# Side-chain replacements in a minibinder against an actinomycete HEPN domain-containing protein

The target is a HEPN domain-containing protein from Actinomycetes.

Target sequence: MVLQVGVRALQKRRDQLRDSAESVDSDDALGDVATVCLLLFYAAECGLKERLLVRQGRRDSAAMEATHDLRKLAKELRLPRVMGARLDRLQSCRMNPPMRGSVALADLHQAWRYGAKLDSADEKEAQEALRALISWCEQD

Starting minibinder sequence: MMTVEQIRKLGSSSNFKSKEDKREVLLAALRQHASDMHELIGLVSDSDFKKKFELLKSLIREAR

A model of the two together, with the target as the first chain:
């Protein structure tokens, strides 16, 4: 049986991680997009998992898998079509040369963990989508 | 697994060639620590998360 973290804990973690991302983003000396996006990714994951627990009424908390697939989480929550389309566009974020290929949304946290350089437009869209997910989680 | 004291010592070290060099090292450490926290985000107790989050904040502070 997976140890279950409660709704309040996930809400608090979402907020703490999001606030940390903003602290890094607003500090000219730090200015590290990978770090900002990584913290936003984790904040969004906390928020989506919290929304799932609320909708499940805590009766099926054991079904909350340890997953980083934000698209899968969002699909289970049946997010608005506009948000779903936004996430679909993130399934192939391009890496900058000399790196080759692209990174799926589910793997972006690994790319950012190691400071990978992604296409700036794709990365900006990913960052904006993560912030939108967090905001959606806050509004219900 | 760095402690808060180890982070403070690293941040005050004079072994770095520049502030930018120190920042890069601390930001990389920050990303690794955040990833470690993330692996346990839905499983870790509130007290353990609080400790890990204090380390995260210390890394941000020292990377400045």

All structures and effects described here come from computation, and none has been measured by experiment.

## 1. Mutant H38M

H38M, in the binder's second helix, is predicted to strengthen binding. The histidine lies against target Y42 and hydrogen bonds to target E45 and H68. Methionine gives up those bonds, stays against Y42 and E45, and also reaches target C46. A flexible, nonpolar chain probably fills this site better than a polar ring that is costly to strip of water. The mutant becomes the running best.

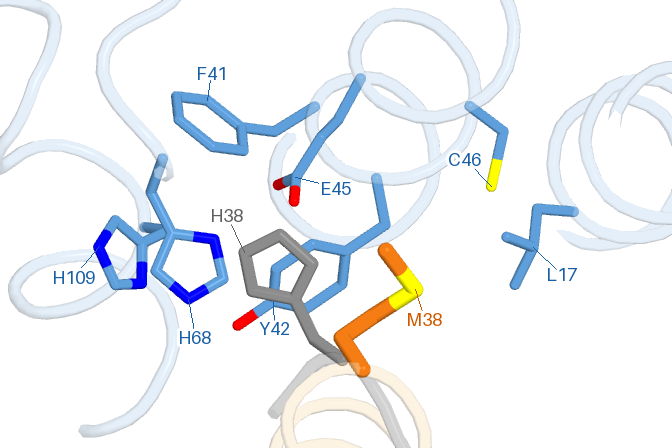
H38M near target Y42, E45, C46 and H68, with the old side chain in gray, the new one in orange and target residues in blue. Here and below, any dashes link polar atoms that lie close in one sampled model; some don't hold up in repeat predictions, and the text doesn't count them.

## 2. Mutant L27R

L27R, also in the second helix, underperforms the running best in silico. Leucine rests on D32 in a target loop. Arginine keeps that contact and hydrogen bonds to the backbone of target A29 and L30, but forms no salt bridge with D32. Meanwhile, binder R23 loses its packing on the same loop, so the two arginines may be competing for space. Leucine stays.

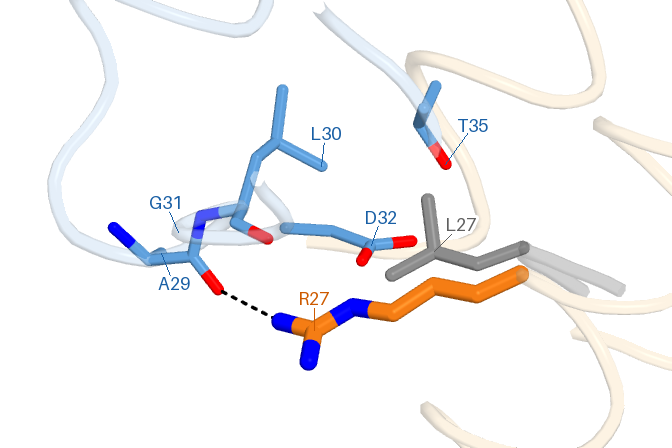
L27R beside target A29, L30 and D32.

## 3. Mutant D46V

Predicted binding is stronger with D46V, in the binder's third helix. Aspartate forms a salt bridge with target R13, whereas valine lies against target Q16 and hydrogen bonds to it through the backbone. The pose shifts, bringing binder A34 against target L38 and L39. The gain may therefore reflect a better overall fit that outweighs the lost charge pair. D46V joins H38M in the running best.

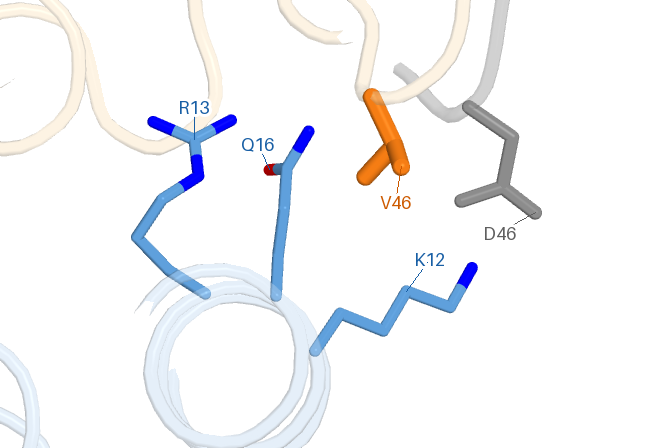
D46V near target K12, R13 and Q16, with the old binder laid onto the new pose.

## 4. Mutant K50Q

K50Q, in the third helix, is predicted to be tolerated. Lysine only grazes target Q16, and glutamine makes similarly faint contact with target Q16 and S20. In this background, exchanging one long polar side chain for another at the edge of the interface appears to matter little. The running best keeps lysine.

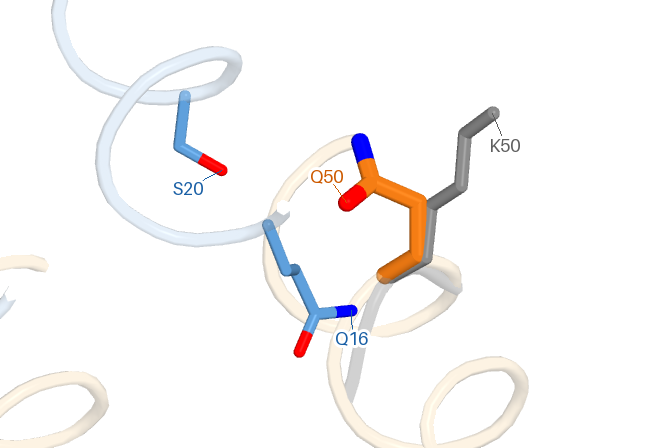
K50Q beside target Q16 and S20.

## 5. Mutant M38F

M38F leaves predicted binding about the same. Phenylalanine covers target Y42, E45 and C46, as methionine does, and extends to target H68, while binder S35 gains a hydrogen bond to Y42. These additions bring no net benefit, but they suggest that the site accepts an aromatic ring as readily as a flexible nonpolar chain. Methionine is retained.

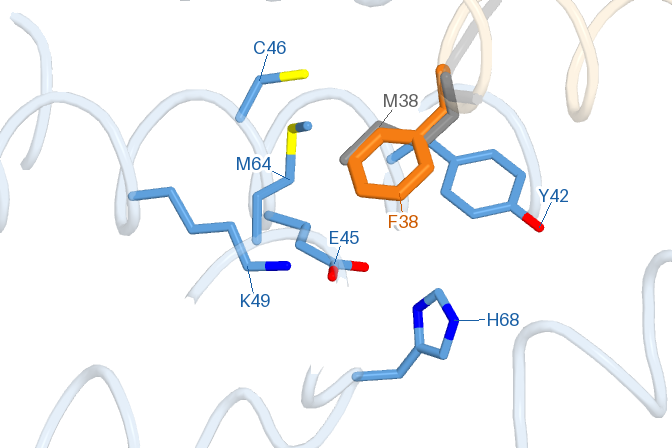
M38F among target Y42, E45, C46 and H68.

## 6. Mutant L27H

L27H performs on a par with the running best in silico. Where leucine simply rests on target D32, histidine also hydrogen bonds to it and to the backbone of target L30. Binder R23 loses its own bond to that backbone, and binder R31 loses its bond to target T35. The new polar contacts seem to substitute for existing ones, and the replacement is not adopted.

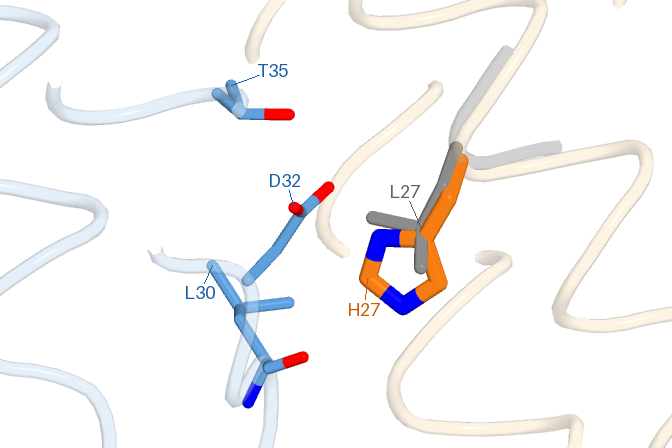
L27H beside target L30, D32 and T35.

## 7. Mutant G42Y

G42Y, in the loop between the binder's second and third helices, is predicted to be severely damaging. Glycine scarcely meets target A9. Tyrosine reaches target K49, S61 and M64, and its backbone bonds to that of target Q4, but the pose shifts and binder A34 leaves target L38 and L39. The loop may need glycine's small size or unusual backbone freedom to sit properly. Glycine remains.

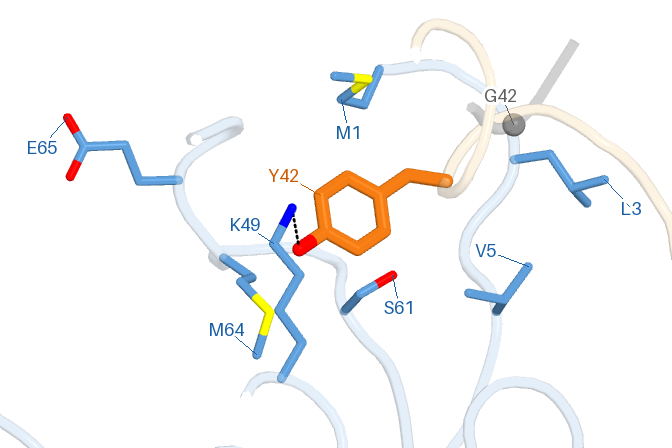
G42Y near target K49, S61 and M64, with the old binder laid onto the new pose.

## 8. Mutant R31W

With R31W, in the second helix, predicted binding is far weaker. Arginine forms a salt bridge with target D32, hydrogen bonds to target T35 and lies along target L38 and R113. The tryptophan mutant yields no reliable model of the complex, so its contacts cannot be described. A rigid, neutral ring presumably cannot reproduce arginine's combination of reach, charge and hydrogen bonding. Arginine is kept.

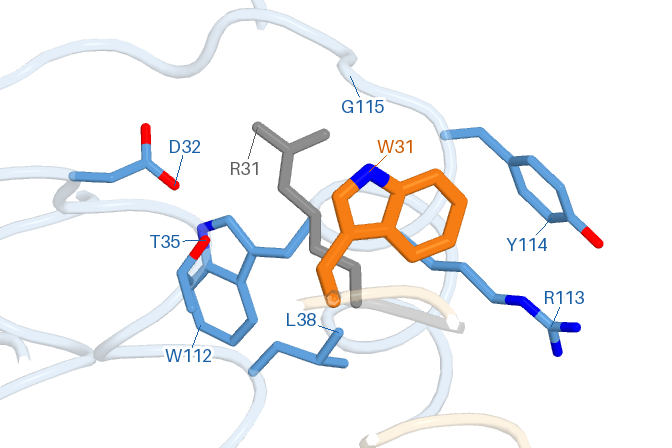
R31W near target D32, T35, L38 and R113.

## 9. Mutant S35A

S35A, in the second helix, outperforms the running best in silico. Serine is by now only in marginal contact with target Y42 and R113, while alanine sits against both. Binder F49 also gains contact with target Q16, although binder A34 loses target L38 and L39. A small, helix-favoring side chain with no hydroxyl to satisfy plausibly allows a closer fit. The running best is now H38M/D46V/S35A.

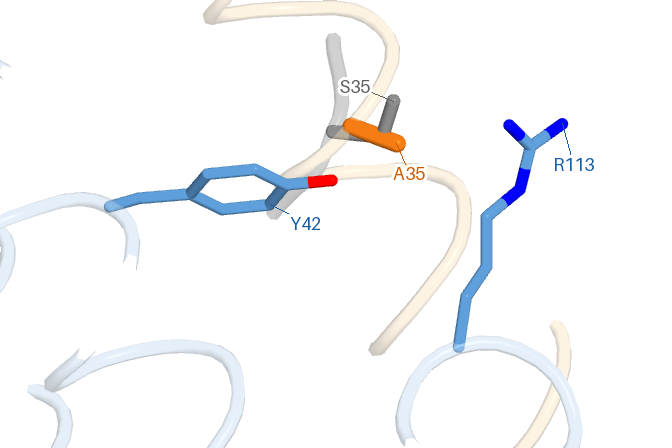
S35A beside target Y42 and R113.

## 10. Mutant R61E

R61E, in the third helix, is predicted to weaken binding greatly. Arginine forms a salt bridge with target D27, whereas glutamate makes no lasting contact with the target. The pose shifts, separating binder A35 from target Y42 and binder M37 from target R13. Reversing the charge probably turns attraction to the acidic target loop into repulsion. The replacement is discarded.

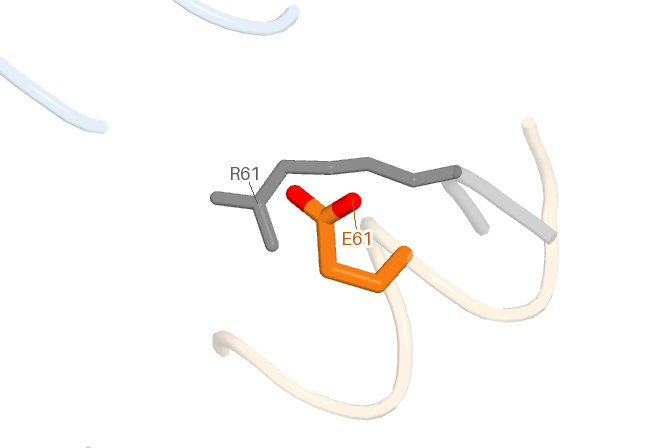
R61E, with the old binder laid onto the new pose and no target residue close enough to be drawn.

## 11. Mutant Q32E

Q32E, in the second helix, underperforms by a wide margin in silico. Glutamine's hydrogen bond to target R113 becomes a salt bridge, but binder A35 loses target Y42 and binder V46 loses target K12. The contacts do not fully explain so large a loss. Possibly the added charge is costly to bury, or is unwelcome on a helix that also faces target D32. Glutamine stays.

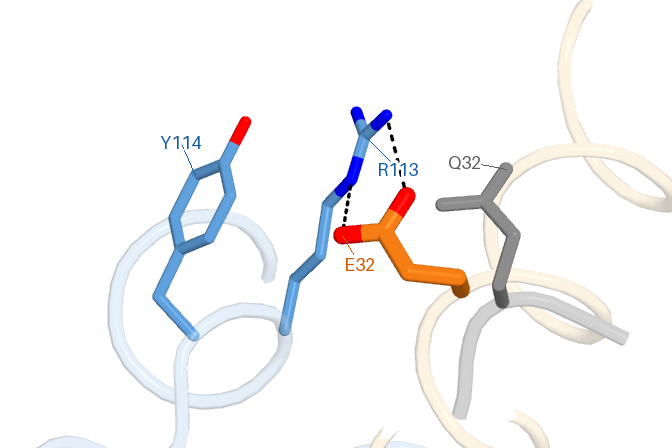
Q32E beside target R113 and Y114.

## 12. Mutant K50Q

Made in the background that now includes S35A, K50Q gives much weaker predicted binding. Glutamine hydrogen bonds to target Q16, which lysine only brushes, but the pose shifts and binder A35 and M37 come away from target Y42 and R13, respectively. The same replacement was tolerated in mutant 4, so its effect appears to depend on the rest of the binder. Lysine is kept.

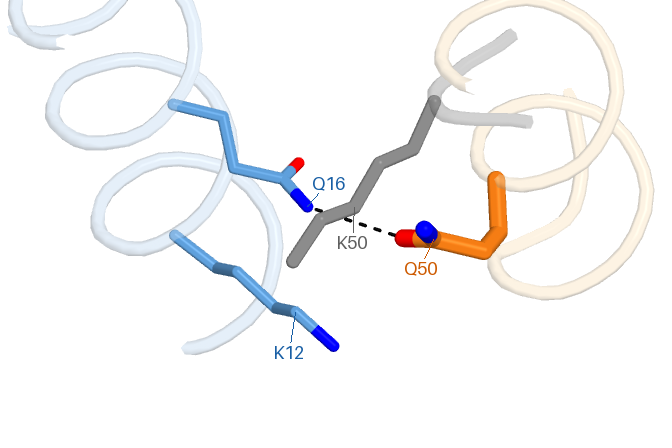
K50Q near target K12 and Q16, with the old binder laid onto the new pose.

## 13. Mutant A35M

A35M is predicted to be damaging. Alanine touches both target Y42 and R113, but methionine, despite its greater length, touches only R113. Taken with the result for serine, this suggests that the position favors a side chain that is both nonpolar and small enough to let the helix approach Y42. The running best keeps alanine.

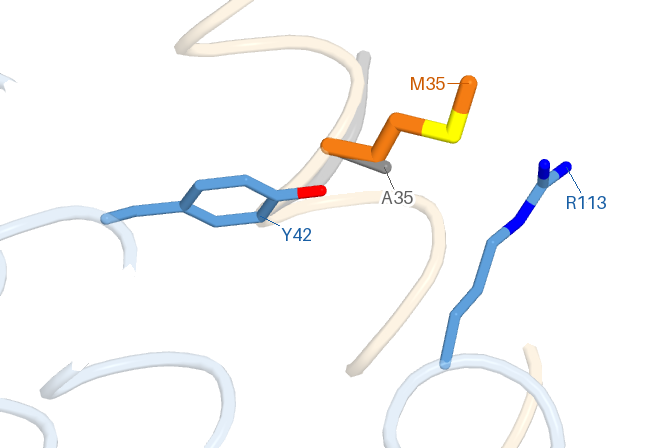
A35M beside target Y42 and R113.

## 14. Mutant M38H

Restoring the original histidine with M38H is predicted to weaken binding. Histidine regains its hydrogen bond to target E45 but lacks methionine's contact with target C46, and binder A34 moves off target Y42. This agrees with mutants 1 and 5: both methionine and phenylalanine reach C46, and nonpolar coverage seems worth more here than hydrogen bonding. Methionine stays.

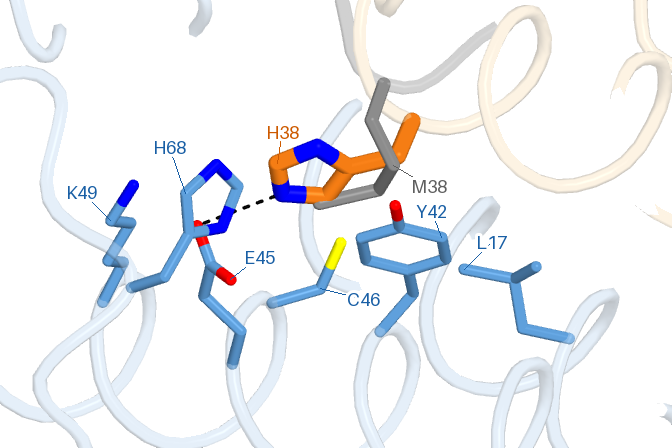
M38H among target Y42, E45, C46 and H68.

## 15. Mutant R64S

R64S, at the binder's C-terminus, is predicted to be tolerated. Arginine lies against target A29 and hydrogen bonds to its backbone, and serine preserves the bond without the packing. Neither length nor positive charge appears essential here, in contrast to the apparent need for charge at binder position 61. With no gain, the running best is unchanged.

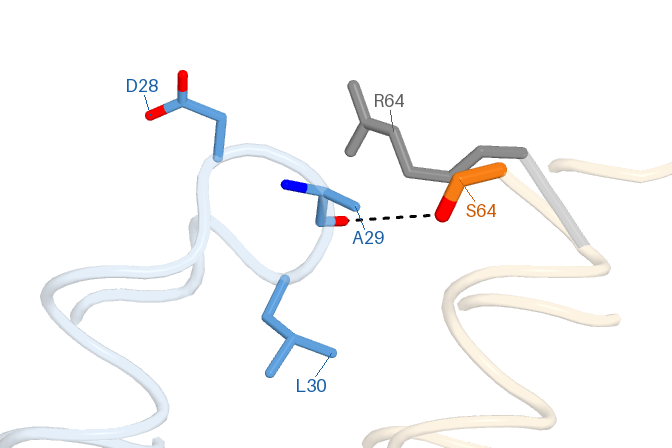
R64S beside target D28, A29 and L30.

## 16. Mutant K50V

Predicted binding is far weaker with K50V. Lysine's slight contact with target Q16 disappears, and valine finds no stable partner. The pose shifts much as in mutant 12, again costing binder A35 its contact with target Y42 and binder M37 its contact with target R13. The local contacts do not explain this sensitivity, though lysine may help maintain the pose in the S35A background. It is retained.

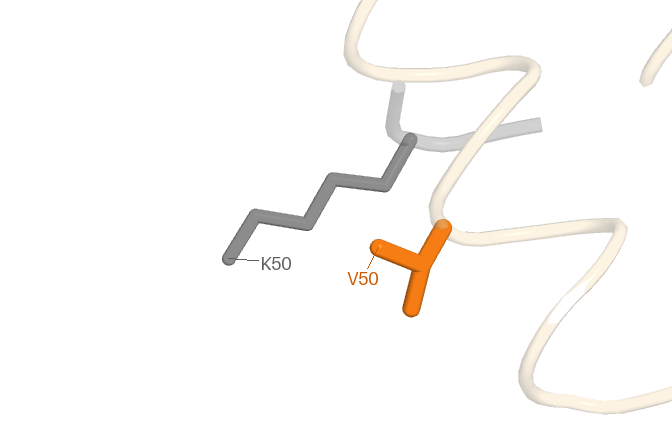
K50V, with the old binder laid onto the new pose and no target residue close enough to be drawn.

## 17. Mutant S45W

S45W, in the loop just before the third helix, is predicted to be highly damaging. Serine hardly reaches target R13. Tryptophan lies against both target K12 and R13, but binder I41 loses its packing on R13 and binder V46 loses K12. The large ring seems to displace its neighbors, and serine may also help cap the following helix. Serine remains.

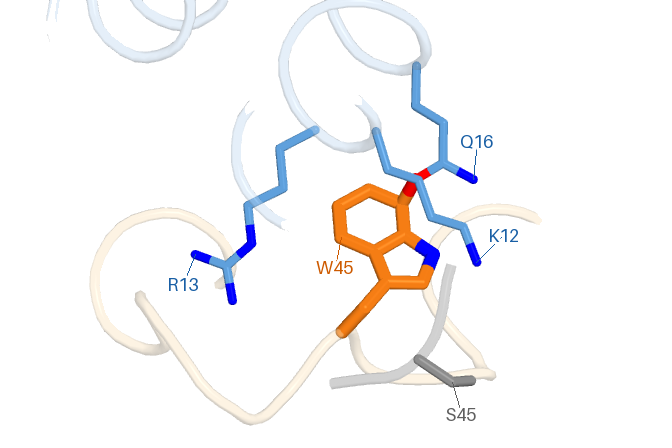
S45W beside target K12, R13 and Q16.

## 18. Mutant M37L

M37L, in the second helix, makes no appreciable difference to predicted binding. Leucine lies against target R13 and L17 just as methionine does. Either medium-sized nonpolar side chain seems able to cover L17 and the aliphatic stem of R13. The replacement is not carried forward.

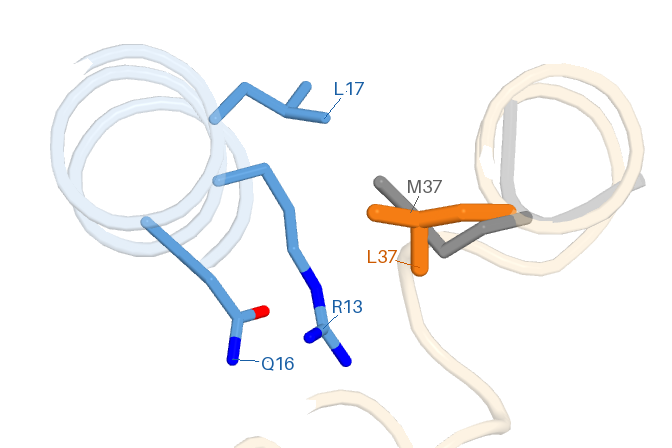
M37L beside target R13, Q16 and L17.

## What the target wants from a binder

The best design overall is mutant 9, H38M/D46V/S35A. Its interface is modelled with confidence, and its predicted binding is far stronger than that of the starting design.

Final minibinder sequence: MMTVEQIRKLGSSSNFKSKEDKREVLLAALRQHAADMMELIGLVSVSDFKKKFELLKSLIREAR

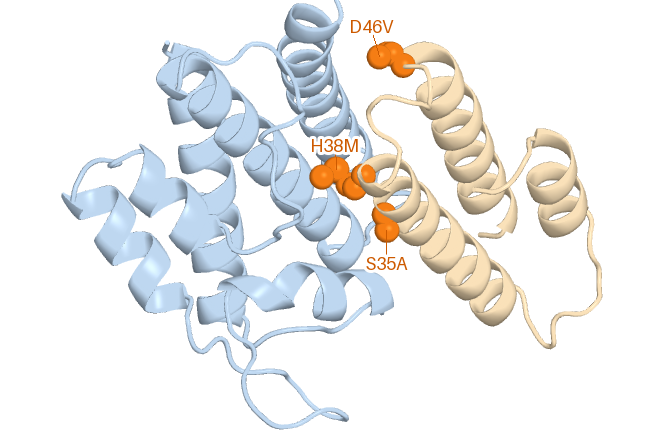
The whole final complex, with the target in pale blue, the binder in pale orange and the side chains that differ from the start as orange spheres.

Against the target's helices, the predictions favor nonpolar side chains of well-matched size. Binder position 38 suits methionine or phenylalanine over target Y42, E45 and C46. Position 35 suits alanine beside target Y42 and R113, and position 37 takes methionine or leucine against target R13 and L17. At position 46, valine against target K12 and Q16 is preferred to a salt-bridging aspartate.

At the target's acidic loop, the predictions favor binder R31 paired with target D32 and binder R61 paired with target D27. Position 27 accepts leucine or histidine, position 64 accepts arginine or serine, and position 32 prefers neutral glutamine opposite target R113.

They disfavor large aromatic rings at binder positions 31, 42 and 45, glutamate at 32 or 61, arginine at 27, histidine at 38, methionine at 35, and glutamine or valine in place of K50 once A35 is present. A new contact is predicted to be of little use when it costs the binder the fit it already has.